Tuning a minibinder against a Rieske protein

The target is a Rieske domain-containing protein from Alphaproteobacteria: MSESEHVWRAVARVDEVMAGVVLEVAVGNKRVILVRVDGEVVAYQGTCPHQFARLGRGTIADGWLHCPHHRAKFQLTDGTCGPGWDLPALQRHDLRINDGAVHLQDPLE

The starting binder has 82 residues: GPEPADDLEDLRLMLRLERYADRGDRRRARRVVRRLKRRHPDADDDQYDYMFRIADNGLDAYARFPIRQYIRYLRRAVRAQQ

The two are predicted to dock like this:
Amino acid sequence: MSESEHVWRAVARVDEVMAGVVLEVAVGNKRVILVRVDGEVVAYQGTCPHQFARLGRGTIADGWLHCPHHRAKFQLTDGTCGPGWDLPALQRHDLRINDGAVHLQDPLE
Amino acid sequence: GPEPADDLEDLRLMLRLERYADRGDRRRARRVVRRLKRRHPDADDDQYDYMFRIADNGLDAYARFPIRQYIRYLRRAVRAQQ
């Protein structure tokens, strides 16, 4: 059941999202990251739960997204936090692909 | 970060930030952010610029979520040290 009014906004081209690379986009003043998971584009919150580090500056290695601040890491497949920190999972954002562009909801959920 | 005294003070500060931002008390919210920044000199400017925007503009649903995630982390860290 839809609970909010929103529009779908194009934020990036699908082919800009490269495997092994974090692409940061924005909806308004909110940071979102786009990554490839098994060939598909997936969107996660762009602000790390630990002290609000900018995940768009993070790195991907061996299926993990590494926060650029300290040693927190998150599984690309589902956003769950790896060992070393008791952090909640990254929020995943719905997206649509249309005309070769990735669309996110505005406002974000 | 992982030291007990640091986590408890950060938790207290984050709870104050949430409260002052919800009230629209920009001056007190900004003072909290400045204290958090001084406690964590290794954090980059992007991290605290985010919190200053929260202090200035209040909490919307998206901004509230990372704050609640961090508060939840801090509460659990403090409990684990007792």

The site is mostly loops. The target's Thr47 to Arg54 stretch presents Pro49, His50, Gln51 and the aromatic Phe52, flanked by Trp85 to Gln91 and by basic Lys30, Arg31 and Arg57. The binder meets it mainly with helices 3 and 4. All structures and binding outcomes here come from a prediction model, not from measurement. The starting binder is our current lead.

What does D42E do in the loop before helix 3? The swap is predicted to be neutral, and we leave it out. Binder Asp42 only grazes target His69 and His70. Glutamate keeps the charge and also brushes target Gln51, apparently too lightly to matter.

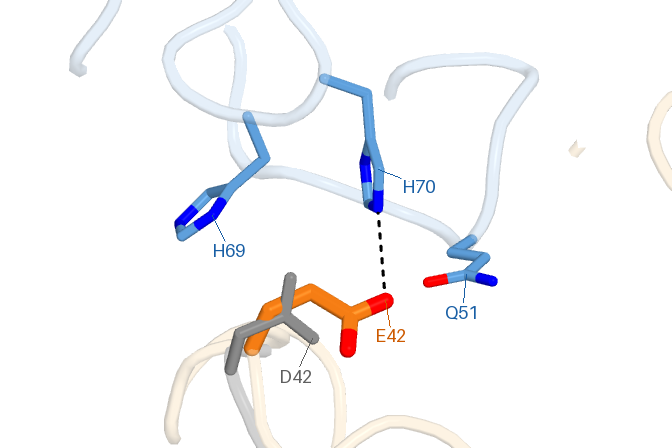
D42E near target Gln51, His69 and His70, with the old side chain gray, the new one orange and target residues blue. Here and below, any dashes link polar atoms that lie close in one sampled model; the text counts only contacts that most of the models share.

How about Y70W in helix 4? By the model, this design is far less likely to bind. Binder Tyr70 lies against target Pro49 through Phe52 and hydrogen bonds to Gln51. Tryptophan yields no reliable pose, perhaps because it is bulkier and lacks the hydroxyl.

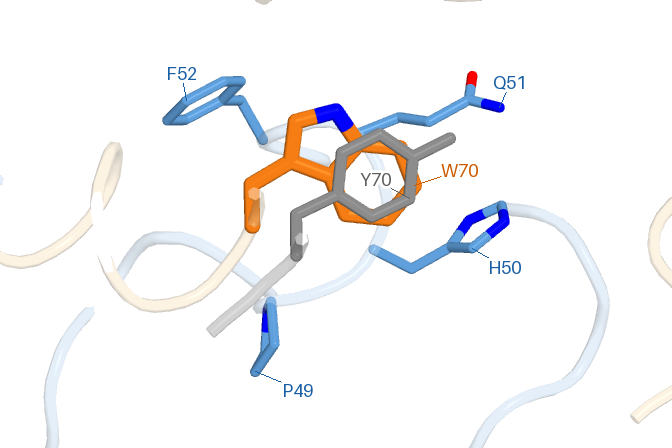
Y70W with target Pro49, His50, Gln51 and Phe52.

And its neighbor, with Q69R? The design ranks far worse. Binder Gln69 hydrogen bonds to target Gln45 and the Ala89 backbone while resting on Pro49 and Pro88. With arginine the model cannot place the binder confidently. An amide both donates and accepts hydrogen bonds, which the longer, charged donor probably cannot reproduce.

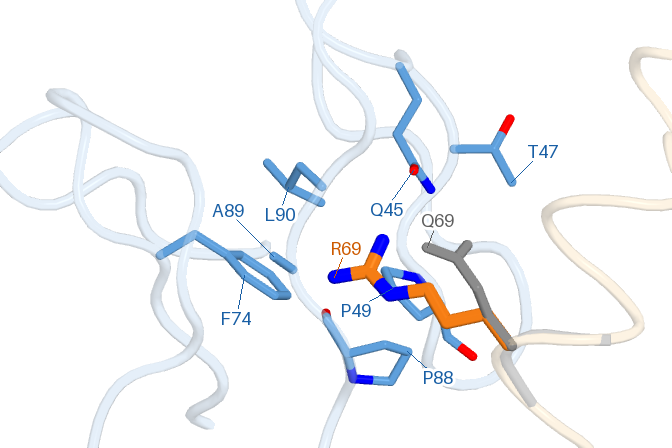
Q69R overlaid on the earlier pose, near target Gln45, Pro49, Pro88 and Ala89.

What happens with M14F in helix 1? It is predicted to weaken binding greatly. Binder Met14 touches target Phe52, and the variant has no trustworthy pose. Pairing two aromatic rings sounds attractive, but this spot may need methionine's flexibility.

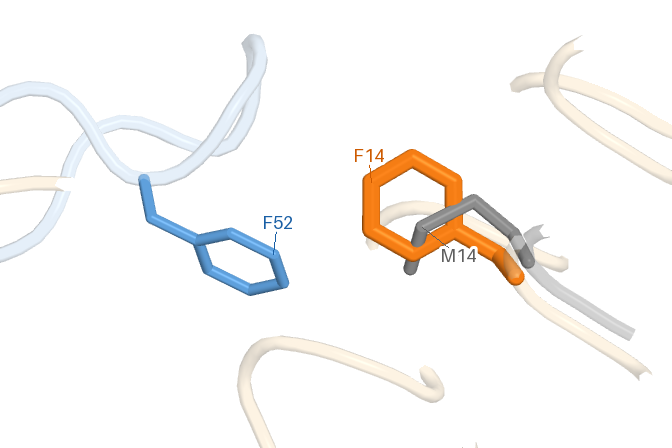
M14F beside target Phe52.

Suppose we combine D60Q, in the loop before helix 4, with I67W? The design ranks worse, and its placement is uncertain. The first swap removes the charge behind binder Asp60's salt bridge to target Lys30. The second puts a large ring where binder Ile67 meets target Phe52. Either could be responsible.

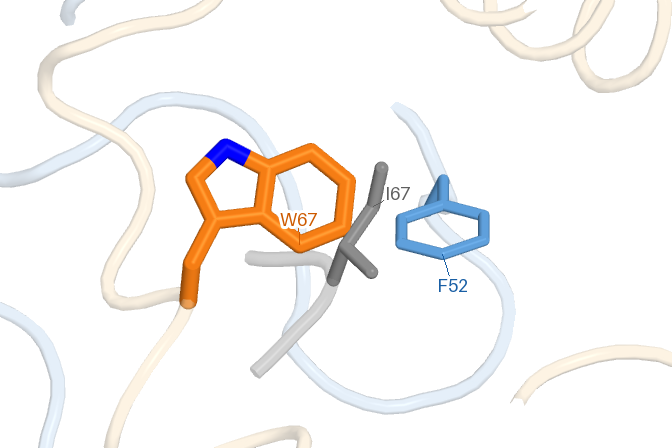
I67W overlaid on the earlier pose, beside target Phe52.

What about Y73P, further along helix 4? The swap is predicted to be strongly deleterious, leaving no dependable pose. Binder Tyr73 covers target His50, Trp85, Asp86 and Leu87. Proline gives up that broad surface and, lacking a backbone NH, may also bend the helix.

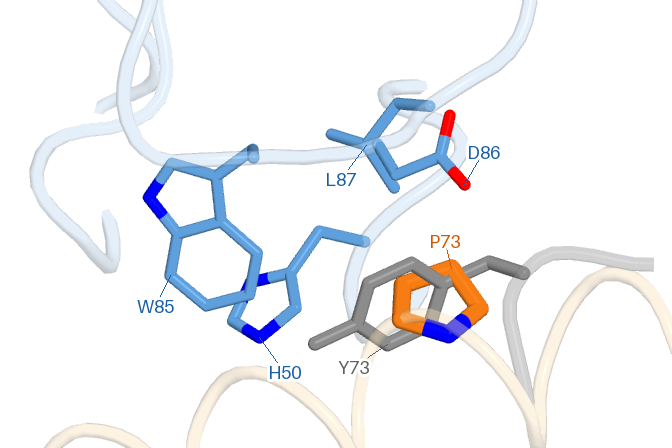
Y73P with target His50, Trp85, Asp86 and Leu87.

How does D42E fare alongside Q69M? This design is less likely to bind, by the model, and its pose is unresolved. Since D42E alone is neutral, suspicion falls on Q69M. Methionine resembles glutamine in size but cannot replace its hydrogen bonds to target Gln45 and Ala89.

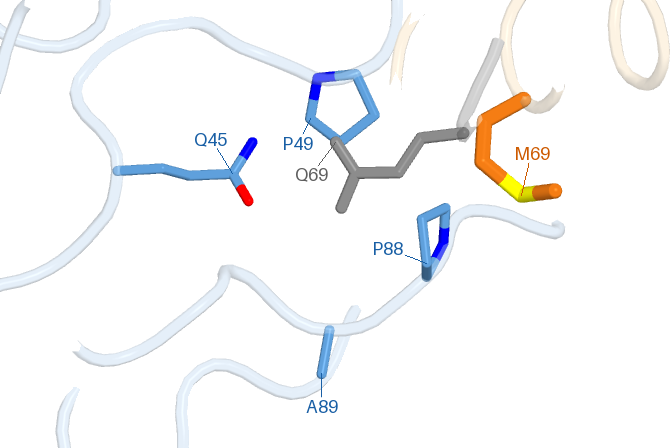
Q69M with target Gln45, Pro49, Pro88 and Ala89.

What if P66Y accompanies Y70W? The pair ranks far worse, with no convincing placement. Binder Pro66 sits against target Thr47 and Phe52, where tyrosine might be crowded. But Y70W alone already causes a large drop, so we learn little about position 66.

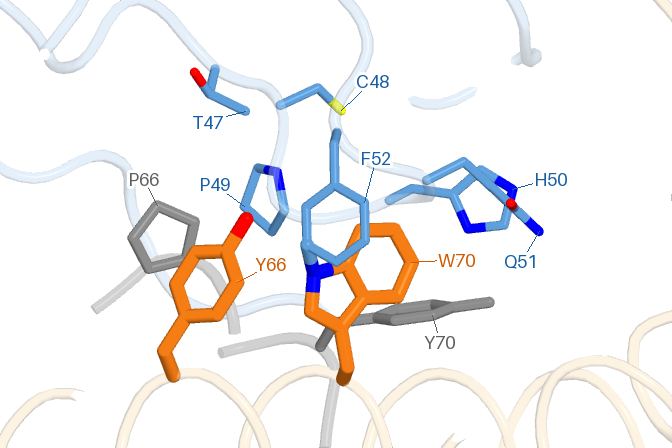
P66Y and Y70W along target Thr47 to Phe52.

What do you expect from Y50F in helix 3? The modelled interface deteriorates sharply, and no firm pose emerges. Binder Tyr50 rests on target Thr47 and Phe52, and phenylalanine removes only its hydroxyl. That group shows no hydrogen bond to the target, so the contacts do not explain the loss.

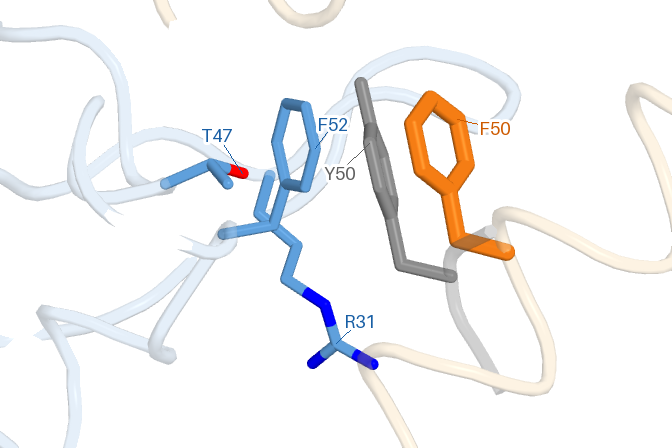
Y50F with target Arg31, Thr47 and Phe52.

And F65Y together with I67P? They are predicted to weaken binding greatly, leaving the pose in doubt. Binder Phe65 leans on target Gln91, and Ile67 on target Phe52. A new proline in helix 4 seems more disruptive than an added hydroxyl, but this design cannot separate them.

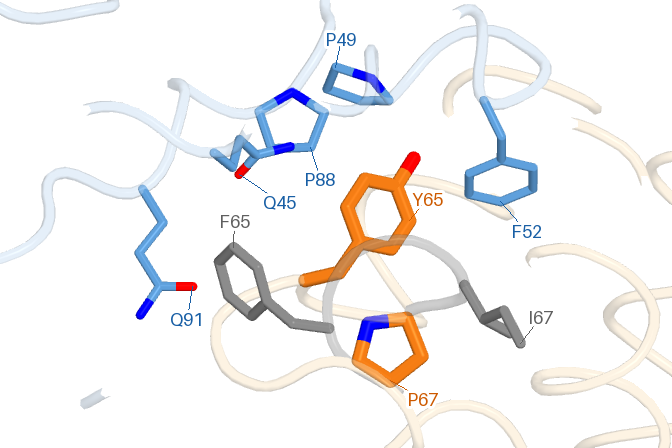
F65Y and I67P near target Gln45, Pro49, Phe52, Pro88 and Gln91.

What does A43L do, back in the loop before helix 3? The design ranks far better and becomes the current lead. Binder Ala43 hardly reaches target Gln51 and His69, whereas leucine settles against Gln51. The longer nonpolar side chain plausibly fills a gap, since even glutamine offers methylene groups to pack against.

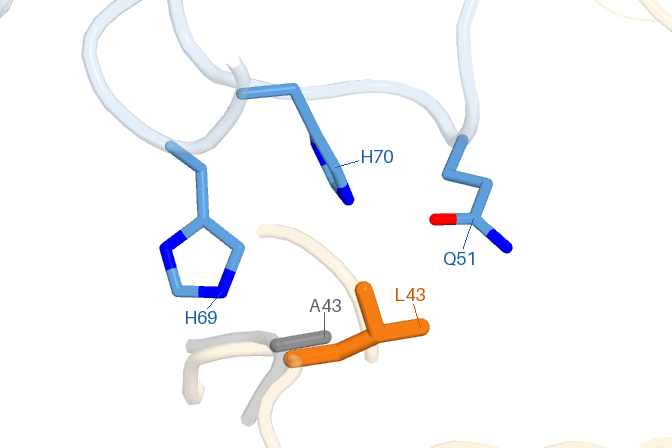
A43L with target Gln51, His69 and His70.

Now carrying Leu43, how do we fare with Q47M in helix 3? The modelled interface deteriorates greatly. Binder Gln47 hydrogen bonds to the backbone of target Gln51 and contacts Ala53 and His69. Methionine touches all three but cannot make that bond, the likeliest cause. Contacts also shift elsewhere, with binder Asp46 losing its packing on target Arg54.

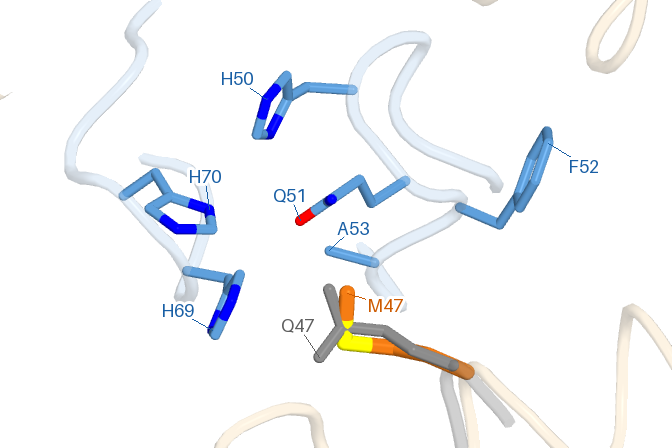
Q47M near target Gln51, Ala53 and His69.

What about Y50W with Y70R? By the model, binding becomes far less likely, and no pose is credible. Both binder tyrosines border target Phe52. One swap enlarges a ring, and the other replaces a ring with a charged chain. Blame cannot be divided, though both positions have already proved sensitive alone.

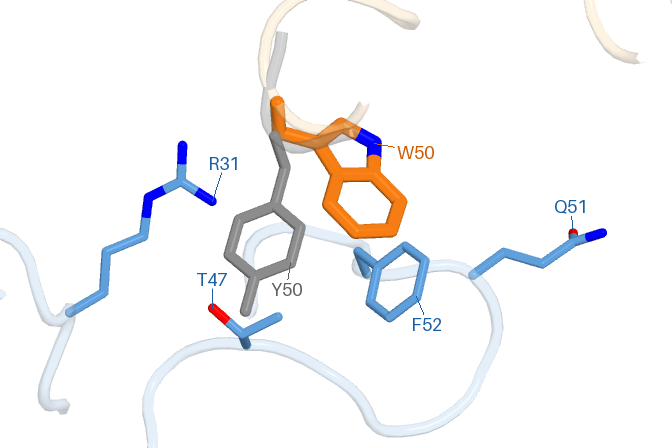
Y50W overlaid on the earlier pose, near target Arg31, Thr47, Gln51 and Phe52.

How does F65P behave in helix 4? It is predicted to be strongly deleterious. In the current lead, binder Phe65 lies against target Gln45 and Gln91. The variant has no reliable pose, perhaps because proline offers these amides neither a broad face nor a polar partner, and constrains the backbone.

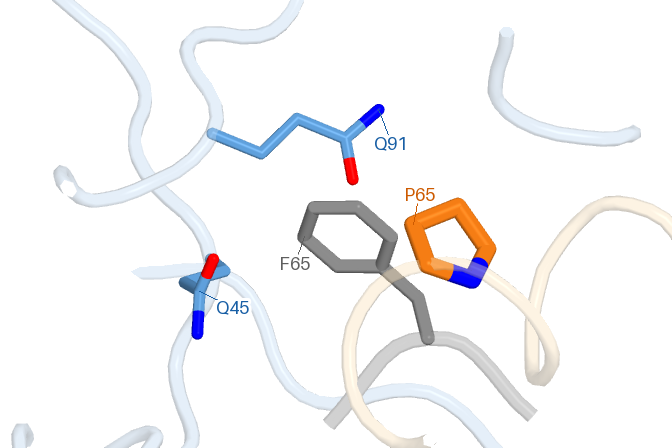
F65P with target Gln45 and Gln91.

And one residue along, P66N? This swap is predicted to strengthen binding, and it joins the current lead. Binder Asn66 keeps proline's contacts with target Thr47 and Phe52. Elsewhere, binder Asp60 gains a hydrogen bond to target Asn29, and binder Tyr62 gains one to the backbone of target Arg31, while binder Tyr50 and Tyr70 each lose some packing. Removing proline may let the helix seat itself differently.

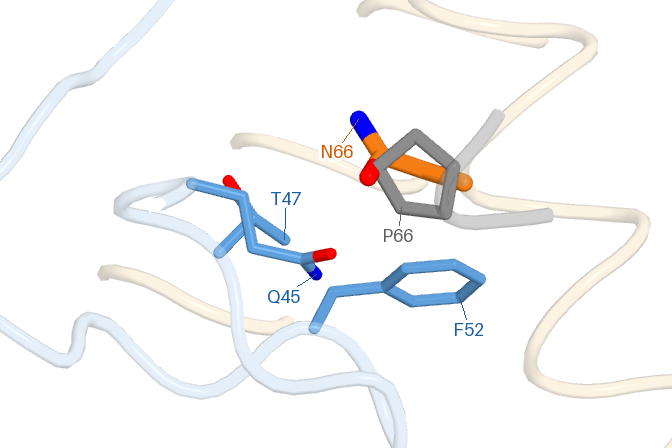
P66N with target Gln45, Thr47 and Phe52.

What follows from D42G with F65N? The modelled interface improves, and both swaps enter the current lead. Binder Gly42 merely skims target His69, while Asn65 trades phenylalanine's packing for a hydrogen bond to target Gln91. Binder Asp46 gains a salt bridge to target Arg31, although the bond from binder Asp60 to target Asn29 disappears. Pairing amides is a plausible benefit, but glycine's flexibility could also contribute, and neither swap is tested alone.

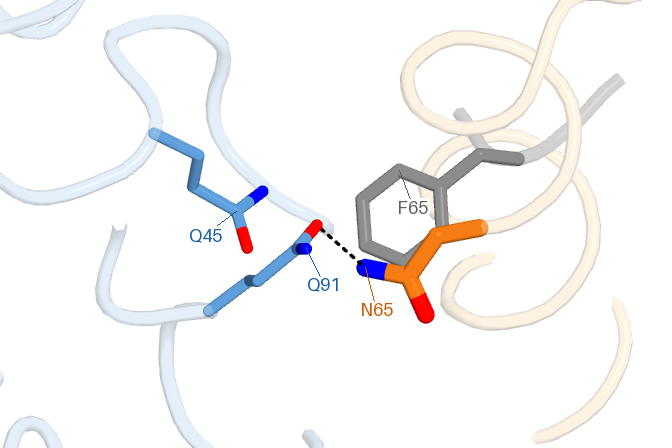
F65N with target Gln45 and Gln91.

What about Q47M combined with N66F? The design ranks far worse, without a settled pose, and we keep neither swap. In the current lead, binder Gln47 and Asn66 hydrogen bond to the backbones of target Gln51 and Thr47, respectively. Neither replacement can do so. Q47M is already strongly deleterious alone in the model, so the cost of N66F remains unknown.

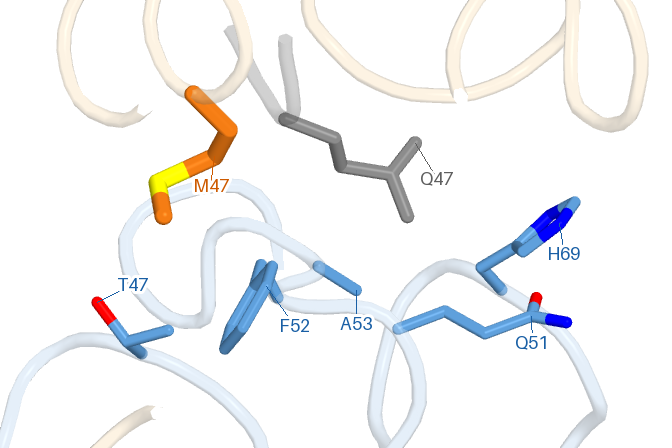
Q47M with target Thr47, Gln51, Phe52, Ala53 and His69.

The best design overall carries D42G, A43L, F65N and P66N, has a confidently predicted interface, and ranks far better than the start: GPEPADDLEDLRLMLRLERYADRGDRRRARRVVRRLKRRHPGLDDDQYDYMFRIADNGLDAYARNNIRQYIRYLRRAVRAQQ

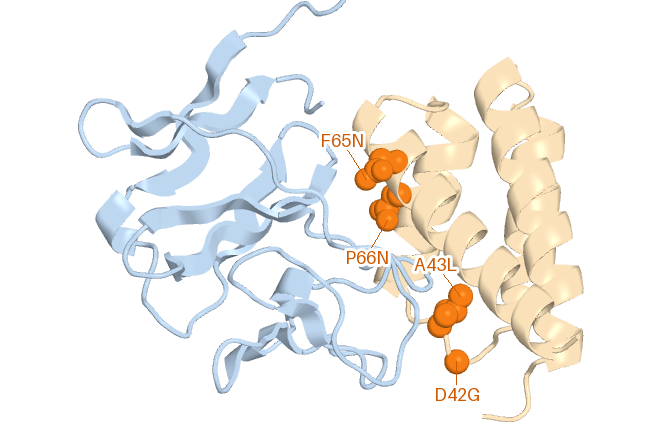
The whole complex, with the target pale blue, the binder pale orange and the changed side chains as orange spheres.

So what does this target want? The predictions favor surrounding its Phe52 with binder Met14, Tyr50, Met51, Asn66 and Tyr70, with Tyr73 covering the target's His50 and Trp85. They favor leucine at binder position 43, against target Gln51, the largest single gain. They also favor amides that can hydrogen bond: binder Gln47 and Asn66 to the target backbone, Gln69 to target Gln45 and Ala89, and possibly Asn65 to target Gln91, supported only in combination with Gly42.

Around this core, the modelled complex pairs binder Asp46 with target Arg31, Arg54 and Arg57, binder Asp60 with target Lys30, and binder Arg76 with target Asp86. Binder Tyr62 adds packing and several hydrogen bonds. None of these four positions is tested alone.

The predictions argue against larger rings around target Phe52, new prolines in helix 4, and methionine in place of a hydrogen-bonding glutamine. They also favor leaving binder Tyr50 and Tyr70 intact, since even their closest aromatic relatives rank far worse in the swaps tried.